User: The target is a cellulose binding domain-containing protein from Actinomycetes.

Target sequence: MTGACSATIETTNSWPGGFQSNVTVRAGGSAVNGWTVKWTWPSGQTISSLWNGTQSVSGSSVTVRNADYNGSIAAGGSTMFGFTANGIAATPTATCTTP

Starting antibody Fv, numbered sequentially along each chain: VH: QVQLVQSGGGLVKPGGSLRLSCAASGFTFSNSQMSWIRQAPGKGLEWVSDISSSGKTKEYADFVKGRLTISRDNVKNSMYLHMNSLRVEDTAVYYCARSYPFTLVWGQGTLVTVSA VL: EIVMTQSPGTLSLSPGETATLSCRASQMVLPVLVAWYQQRRGQAPRLLIYGASNRDTDTPDRFRGSGSGTDFILTISRLEPEDFAVYYCQYEYMMTFTFGQGTKLEIK

Computed backbone of the complex, before any changes:
Amino acid sequence: MTGACSATIETTNSWPGGFQSNVTVRAGGSAVNGWTVKWTWPSGQTISSLWNGTQSVSGSSVTVRNADYNGSIAAGGSTMFGFTANGIAATPTATCTTP
Amino acid sequence: QVQLVQSGGGLVKPGGSLRLSCAASGFTFSNSQMSWIRQAPGKGLEWVSDISSSGKTKEYADFVKGRLTISRDNVKNSMYLHMNSLRVEDTAVYYCARSYPFTLVWGQGTLVTVSA
Amino acid sequence: EIVMTQSPGTLSLSPGETATLSCRASQMVLPVLVAWYQQRRGQAPRLLIYGASNRDTDTPDRFRGSGSGTDFILTISRLEPEDFAVYYCQYEYMMTFTFGQGTKLEIK
Repeated sequence: MTGACSATIETTNSWPGGFQSNVTVRAGGSAVNGWTVKWTWPSGQTISSLWNGTQSVSGSSVTVRNADYNGSIAAGGSTMFGFTANGIAATPTATCTTP
Repeated sequence: QVQLVQSGGGLVKPGGSLRLSCAASGFTFSNSQMSWIRQAPGKGLEWVSDISSSGKTKEYADFVKGRLTISRDNVKNSMYLHMNSLRVEDTAVYYCARSYPFTLVWGQGTLVTVSA
Repeated sequence: EIVMTQSPGTLSLSPGETATLSCRASQMVLPVLVAWYQQRRGQAPRLLIYGASNRDTDTPDRFRGSGSGTDFILTISRLEPEDFAVYYCQYEYMMTFTFGQGTKLEIK
């Protein structure tokens, strides 16, 4: 399960056929050095652009790993990545893991 | 037809307060990220603040320093900029704008003048 | 924070000529996040180019955007009198916007 981090997806903007979201990645009581966020799309959404992370996609499953510059998060701190996607906006439950 | 109708500008003394309003129509306001941008006379465009579609996330330029506050009312399809502790350097035309993926659709602008 | 620097500050040309406007980002940016605006005297800015190279619906085909990485260019061919205005490049990142300082295109 997730150890030292969590991730929350928020839709910040939406329009017919697409949406934009921010994902906040939070460290718990211990600092994080590298993070991986995963979620599954519920209704066939696809990412069109993503920044501050490196995506890999298998079917409806999305995995995002930290960029070279935002993998370190102080205890109690946070970082963010963002994306645009096609489809109807959704905020699935995301999991966060560390190495 | 997207329309952004602005009001609430005017003349105020330093240290004063104003509330700018932006009434939206022609799109689903509650789905849209919204922005405030300003332009001092003869100067370029300067981003002030953004608010997410739900209002849960708000971002501000560094110069704001808690003096300006963005808000929205998704029932009234309106966005506001609450301005406090105004300074002469805050004199500008203030634009509201709809953020449509990485781009802006602009209102007509409203002038705020801060002078003694 | 990413800074967008436009050059030249002022460009003086005649109708019929071609204008080349430059926008340089202080670090690598994704083209999808880049836009260009025209602002005529006394008017609100108007979107011309989104995603660095895509013309907005009302943008004449003589306007062309290009670039990637740190360097973005707006080219305006066959200048018309109404094209003499101020042009801004813009970048959005995580609900924040950054504008270049503008290039004034004025009639020679």

Every structure and binding outcome here comes from computation rather than experiment.

What does mutating heavy Ser99 to Ala do?

Reply: The design performs on par with the start in silico, so the start remains the reference. This CDR-H3 residue hydrogen bonds to target Asn13 through its backbone, which Ala does equally well. The Ser hydroxyl appears dispensable.

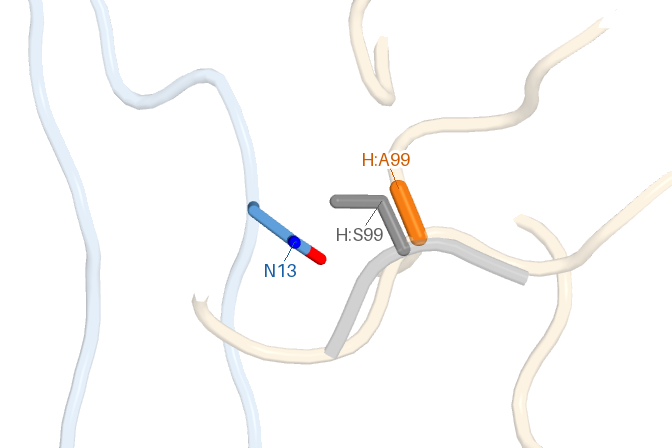
Heavy Ser99 to Ala beside target Asn13, with the old side chain gray, the new one orange and target residues blue. Throughout, dashed lines are the polar contacts of just the one model drawn; the discussion ignores those that don't recur across predictions.

User: What about heavy Asn31 to Trp with heavy Ser53 to Phe?

Reply: That design badly underperforms in silico. In the reference, Asn31 in CDR-H1 and Ser53 in CDR-H2 form backbone-to-backbone hydrogen bonds with target Ser14 and Thr12, respectively. The mutant cannot be placed reliably on the target. Bulky rings may obstruct that close approach, though either mutation could be responsible.

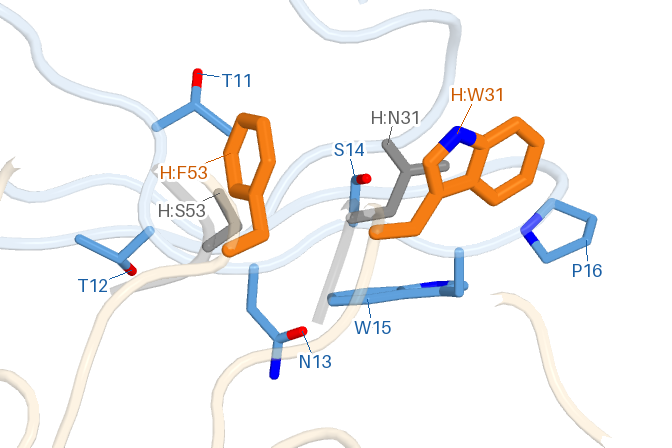
Heavy Asn31 to Trp and Ser53 to Phe, with target Thr11 through Pro16.

User: And heavy Gln33 to Ser with heavy Ser53 to His?

Reply: It also underperforms by a wide margin in silico, with no trustworthy binding arrangement. Gln33 in CDR-H1 normally rests against target Asn13 and bonds to it through the backbone. Both designs with a ring at heavy 53 fare poorly, which suggests crowding, but neither isolates that mutation.

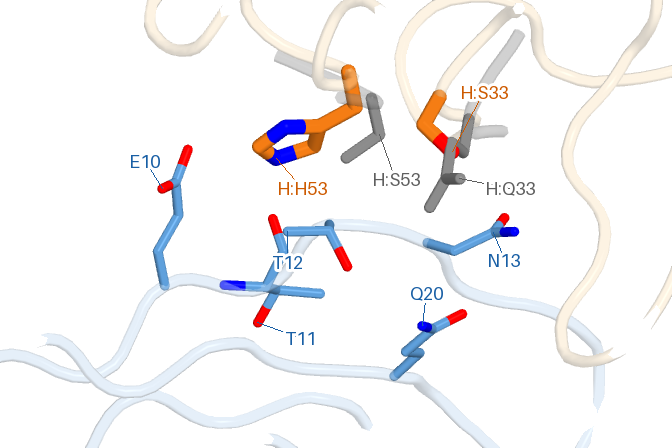
Heavy Gln33 to Ser and Ser53 to His, with target Glu10 through Asn13 and Gln20.

User: How does heavy Ser99 to Ala fare alongside light Leu33 to His?

Reply: This design outperforms the start in silico and becomes the reference, carrying both mutations. Ala99 keeps its backbone bond to target Asn13. His33 in CDR-L1 lies against target Trp51 as Leu did, while light Met94 loses contact with target Asn22. Since Ala99 alone makes little difference, His is the likelier contributor, perhaps because its flat, polar ring suits the indole.

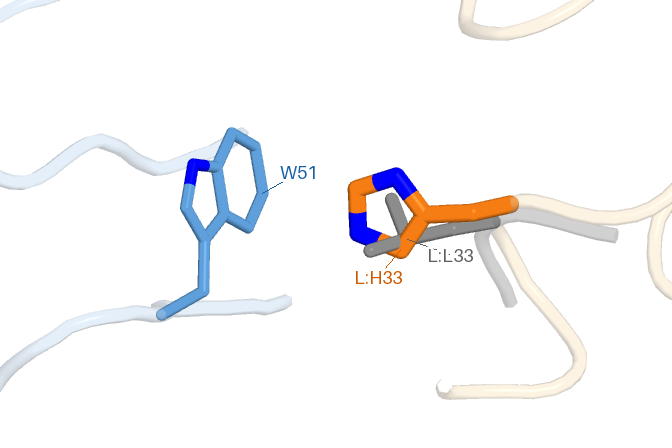
Light Leu33 to His beside target Trp51.

User: What happens with light Tyr93 to Trp?

Reply: The design matches the reference in silico and is not adopted. Tyr93 in CDR-L3 touches target Trp51 and Asn52 and hydrogen bonds to the latter. Trp keeps only the packing against Asn52, so that hydrogen bond seems inessential.

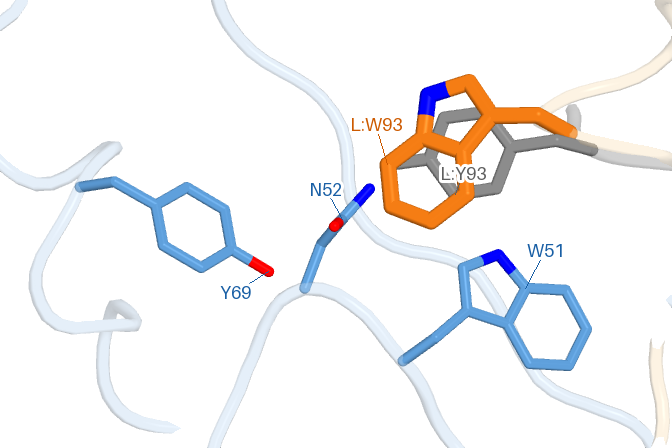
Light Tyr93 to Trp with target Trp51, Asn52 and Tyr69.

User: And heavy Ser52 to Asp?

Reply: In silico, it underperforms severely. Ser52 in CDR-H2 hydrogen bonds to target Glu10 and sits against target Thr12, whereas the Asp design has no dependable placement. A negative charge beside Glu10 is plausibly unfavorable, and Asp also needs more room.

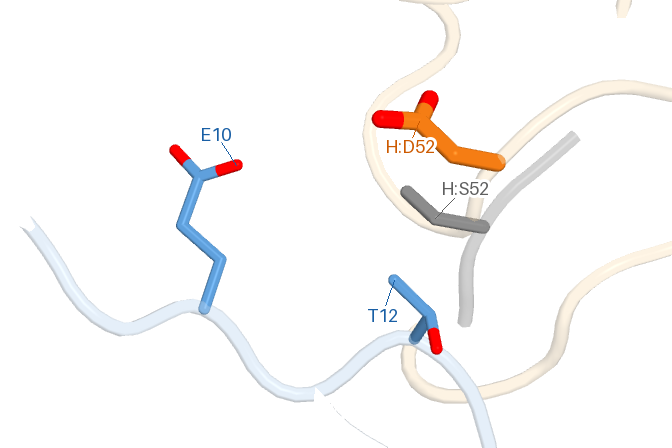
Heavy Ser52 to Asp with target Glu10 and Thr12.

User: What about heavy Ser52 to Arg?

Reply: This too heavily underperforms the reference in silico. Arg could in principle pair with target Glu10, but no convincing complex emerges. With both charges faring poorly, the likelier explanation is that this spot against target Thr12 needs a small, neutral side chain.

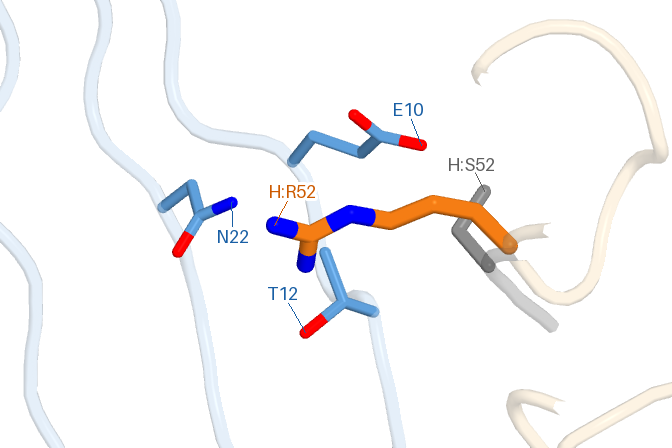
Heavy Ser52 to Arg laid onto the earlier design's pose, with target Glu10, Thr12 and Asn22.

User: How does light Tyr93 to Leu do?

Reply: It outperforms the reference in silico and takes its place. Leu gives up Tyr's contacts with target Asn52 but stays against target Trp51, and neighboring light Met94 regains target Asn22. A compact hydrophobic side chain may cover the indole while letting CDR-L3 settle, whereas Trp at this position loses the Trp51 contact.

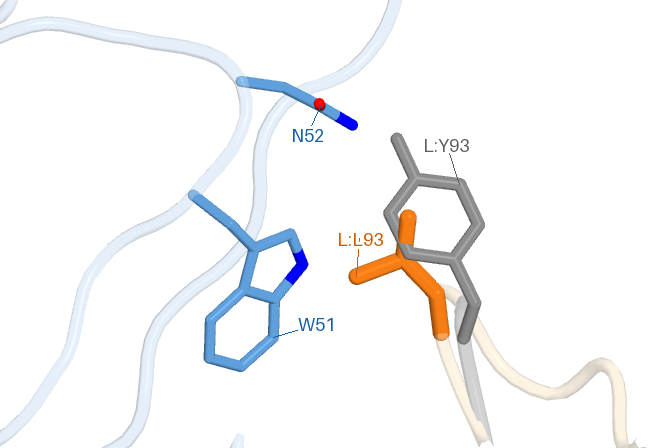
Light Tyr93 to Leu with target Trp51 and Asn52.

User: What does heavy Ser32 to Asp do?

Reply: The design greatly underperforms in silico. Both Ser and Asp at this CDR-H1 position only graze target Thr12, Asn13 and Ser14. New hydrogen bonds even appear, from heavy Asn31 to target Ser14 and from heavy Ser54 to target Glu10, so the contacts do not explain the drop.

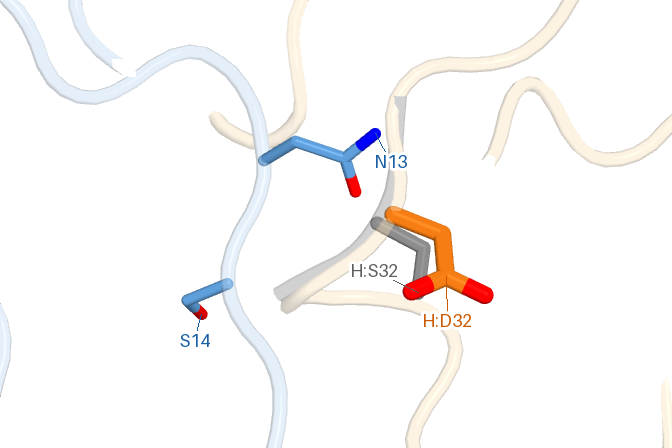
Heavy Ser32 to Asp with target Asn13 and Ser14.

User: And heavy Gln33 to Leu?

Reply: It comes out level in silico, and the reference keeps Gln. Leu preserves both the backbone hydrogen bond and the packing with target Asn13, suggesting that the side-chain amide adds little.

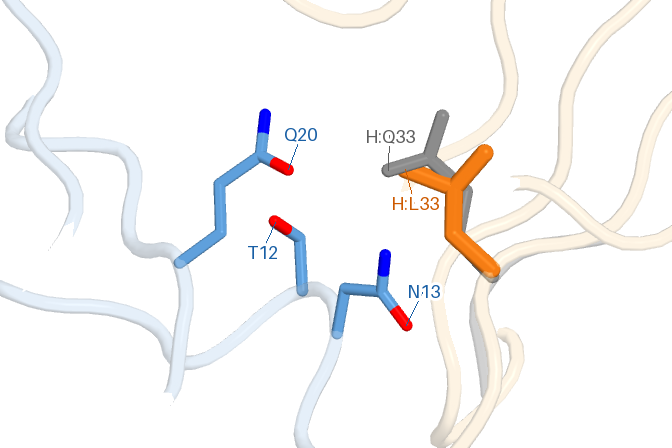
Heavy Gln33 to Leu with target Thr12, Asn13 and Gln20.

User: What about light Glu92 to Gln with light Thr96 to Ile?

Reply: Together they outperform the reference in silico, and both carry forward. In CDR-L3, position 92 only brushes target Gln20 before and after, and position 96 makes no lasting target contact. Elsewhere, backbone hydrogen bonds appear from light Met94 to target Gln20 and from heavy Asn31 to target Ser14. Removing a charge or adding hydrophobic bulk may adjust the loop, but the two effects cannot be separated.

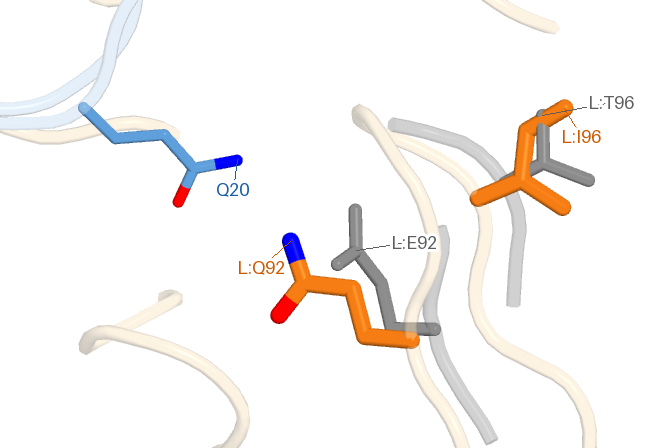
Light Glu92 to Gln and Thr96 to Ile, with target Gln20.

User: How about heavy Ser32 to Val with heavy Ser54 to Thr?

Reply: The pair underperforms sharply in silico. Position 32 still skims target Thr12 through Ser14, and position 54 in CDR-H2 still skims target Glu10. Heavy Ser53 gains a hydrogen bond to the backbone of target Thr11, but packing is lost between heavy Asn31 and target Ser14 and between heavy Tyr100 and target Trp15. Either branched side chain might be shifting the loops.

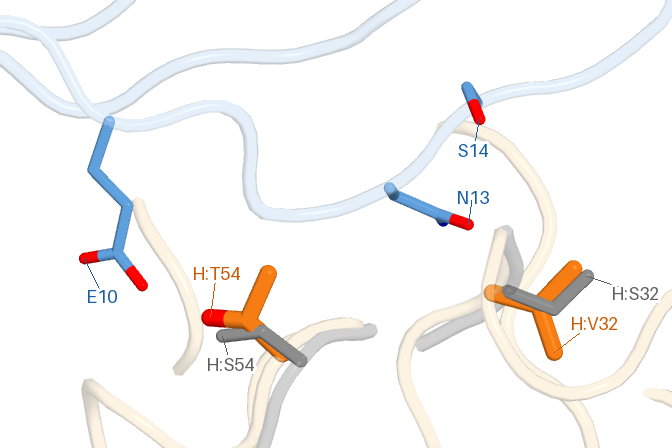
Heavy Ser32 to Val and Ser54 to Thr, with target Glu10, Asn13 and Ser14.

User: And heavy Arg98 to Gln?

Reply: Performance is essentially unchanged in silico, so Arg stays. At the base of CDR-H3, it has only a glancing contact with target Trp15, and Gln has no persistent one. The charge seems to matter little here.

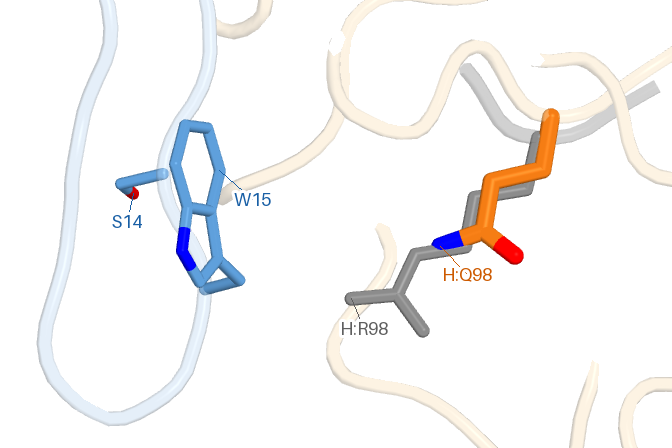
Heavy Arg98 to Gln with target Ser14 and Trp15.

User: What happens with light His33 to Arg?

Reply: The design underperforms the reference in silico. Arg stays against target Trp51 and adds a hydrogen bond to target Ser49, while heavy Gln33, Ser53 and Ser54 gain bonds to target Gln20, Thr11 and Glu10, respectively. However, light Met94 loses its backbone bond to target Gln20 and its packing with target Asn22 and Phe81. The longer side chain may unseat CDR-L3, costing more than the new bonds return.

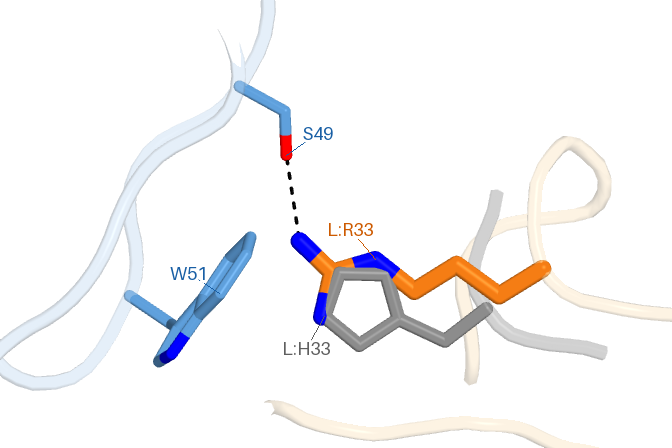
Light His33 to Arg with target Ser49 and Trp51.

User: What about heavy Ser32 to Arg with light Leu30 to Phe?

Reply: In silico it ties with the reference, and neither mutation is kept. Arg32 turns a marginal contact into a hydrogen bond with target Asn13. In CDR-L1, Phe30 lies against target Trp51, which Leu only grazes in the reference. The added contacts bring no net gain, though opposing effects could cancel. Size alone evidently does not rule out a residue at heavy 32.

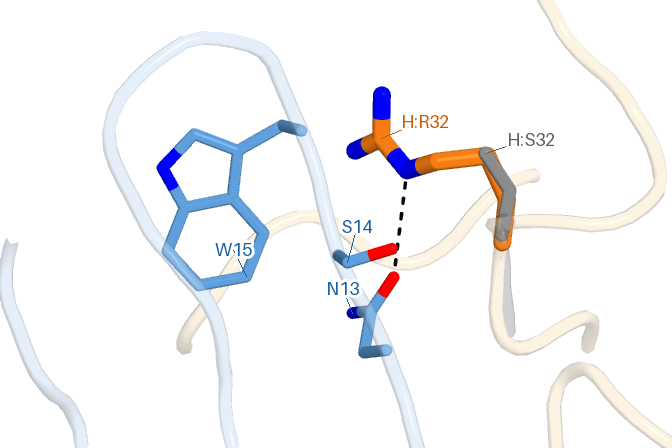
Heavy Ser32 to Arg with target Asn13, Ser14 and Trp15.

User: And light Met94 to Phe?

Reply: This design outperforms the reference in silico and replaces it. Like Met, Phe bonds through its backbone to target Gln20 and covers target Trp51, Met80, Phe81 and Gly82. It trades contact with target Asn22 for target Asn52, while heavy Ser52 loses its bond to target Glu10. A rigid aromatic ring probably fills this largely nonpolar patch better than flexible Met.

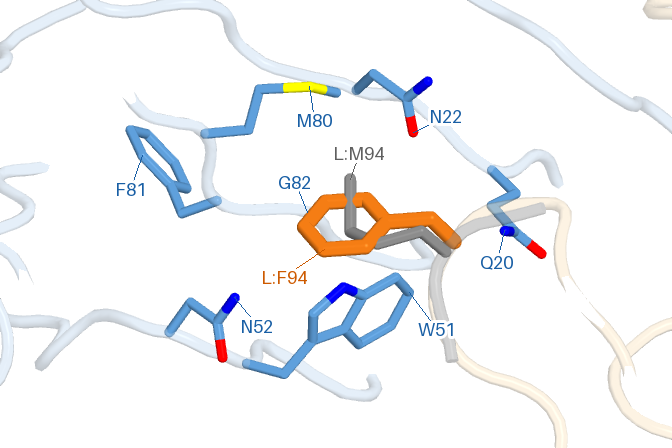
Light Met94 to Phe with target Gln20, Asn22, Trp51, Asn52 and Met80 through Gly82.

User: Which design is best overall?

Reply: The Phe94 design, which far outperforms the start in silico and has a confidently predicted interface. It carries heavy Ala99 and light His33, Gln92, Leu93, Phe94 and Ile96.

Its sequence: VH: QVQLVQSGGGLVKPGGSLRLSCAASGFTFSNSQMSWIRQAPGKGLEWVSDISSSGKTKEYADFVKGRLTISRDNVKNSMYLHMNSLRVEDTAVYYCARAYPFTLVWGQGTLVTVSA VL: EIVMTQSPGTLSLSPGETATLSCRASQMVLPVHVAWYQQRRGQAPRLLIYGASNRDTDTPDRFRGSGSGTDFILTISRLEPEDFAVYYCQYQLFMIFTFGQGTKLEIK

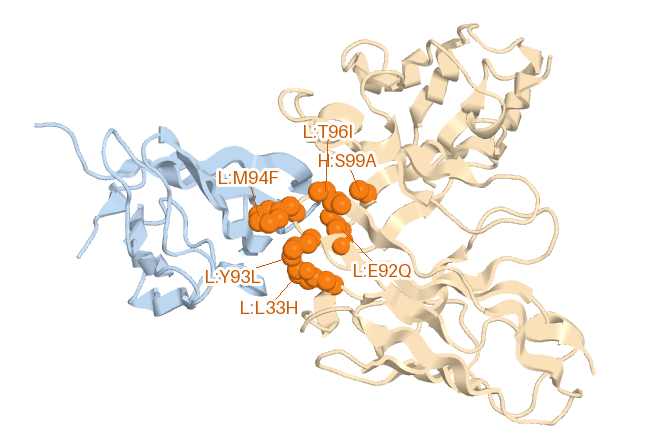
The final complex, with the target pale blue, the binder pale orange and side chains differing from the start as orange spheres.

User: What does this target want from a binder?

Reply: The predictions favor surrounding target Trp51 with hydrophobic and aromatic side chains: light Leu30, His33, Leu93 and Phe94, plus heavy Phe102. Light 93 does best with a compact aliphatic residue, light 94 with a ring reaching target Met80 through Gly82, and light 33 with His, which also bonds to target Ser49 in the final model. Light Gln92 and Ile96 are favored as a pair.

Along target Thr12 through Ser14, the predictions favor backbone hydrogen bonds from heavy 31, 33, 53 and 99, with some side-chain freedom at 33 and 99. On either side, heavy Thr57 bonds to target Glu10, and heavy Tyr100 and Pro101 cover target Trp15.

Keep heavy 52 small and neutral, and avoid Asp at heavy 32 and Arg at light 33. Rings at heavy 31 or 53 and branched residues at heavy 32 or 54 are suspect, though seen only in combinations. Extra hydrogen bonds do not reliably improve predicted binding, especially when existing packing is lost.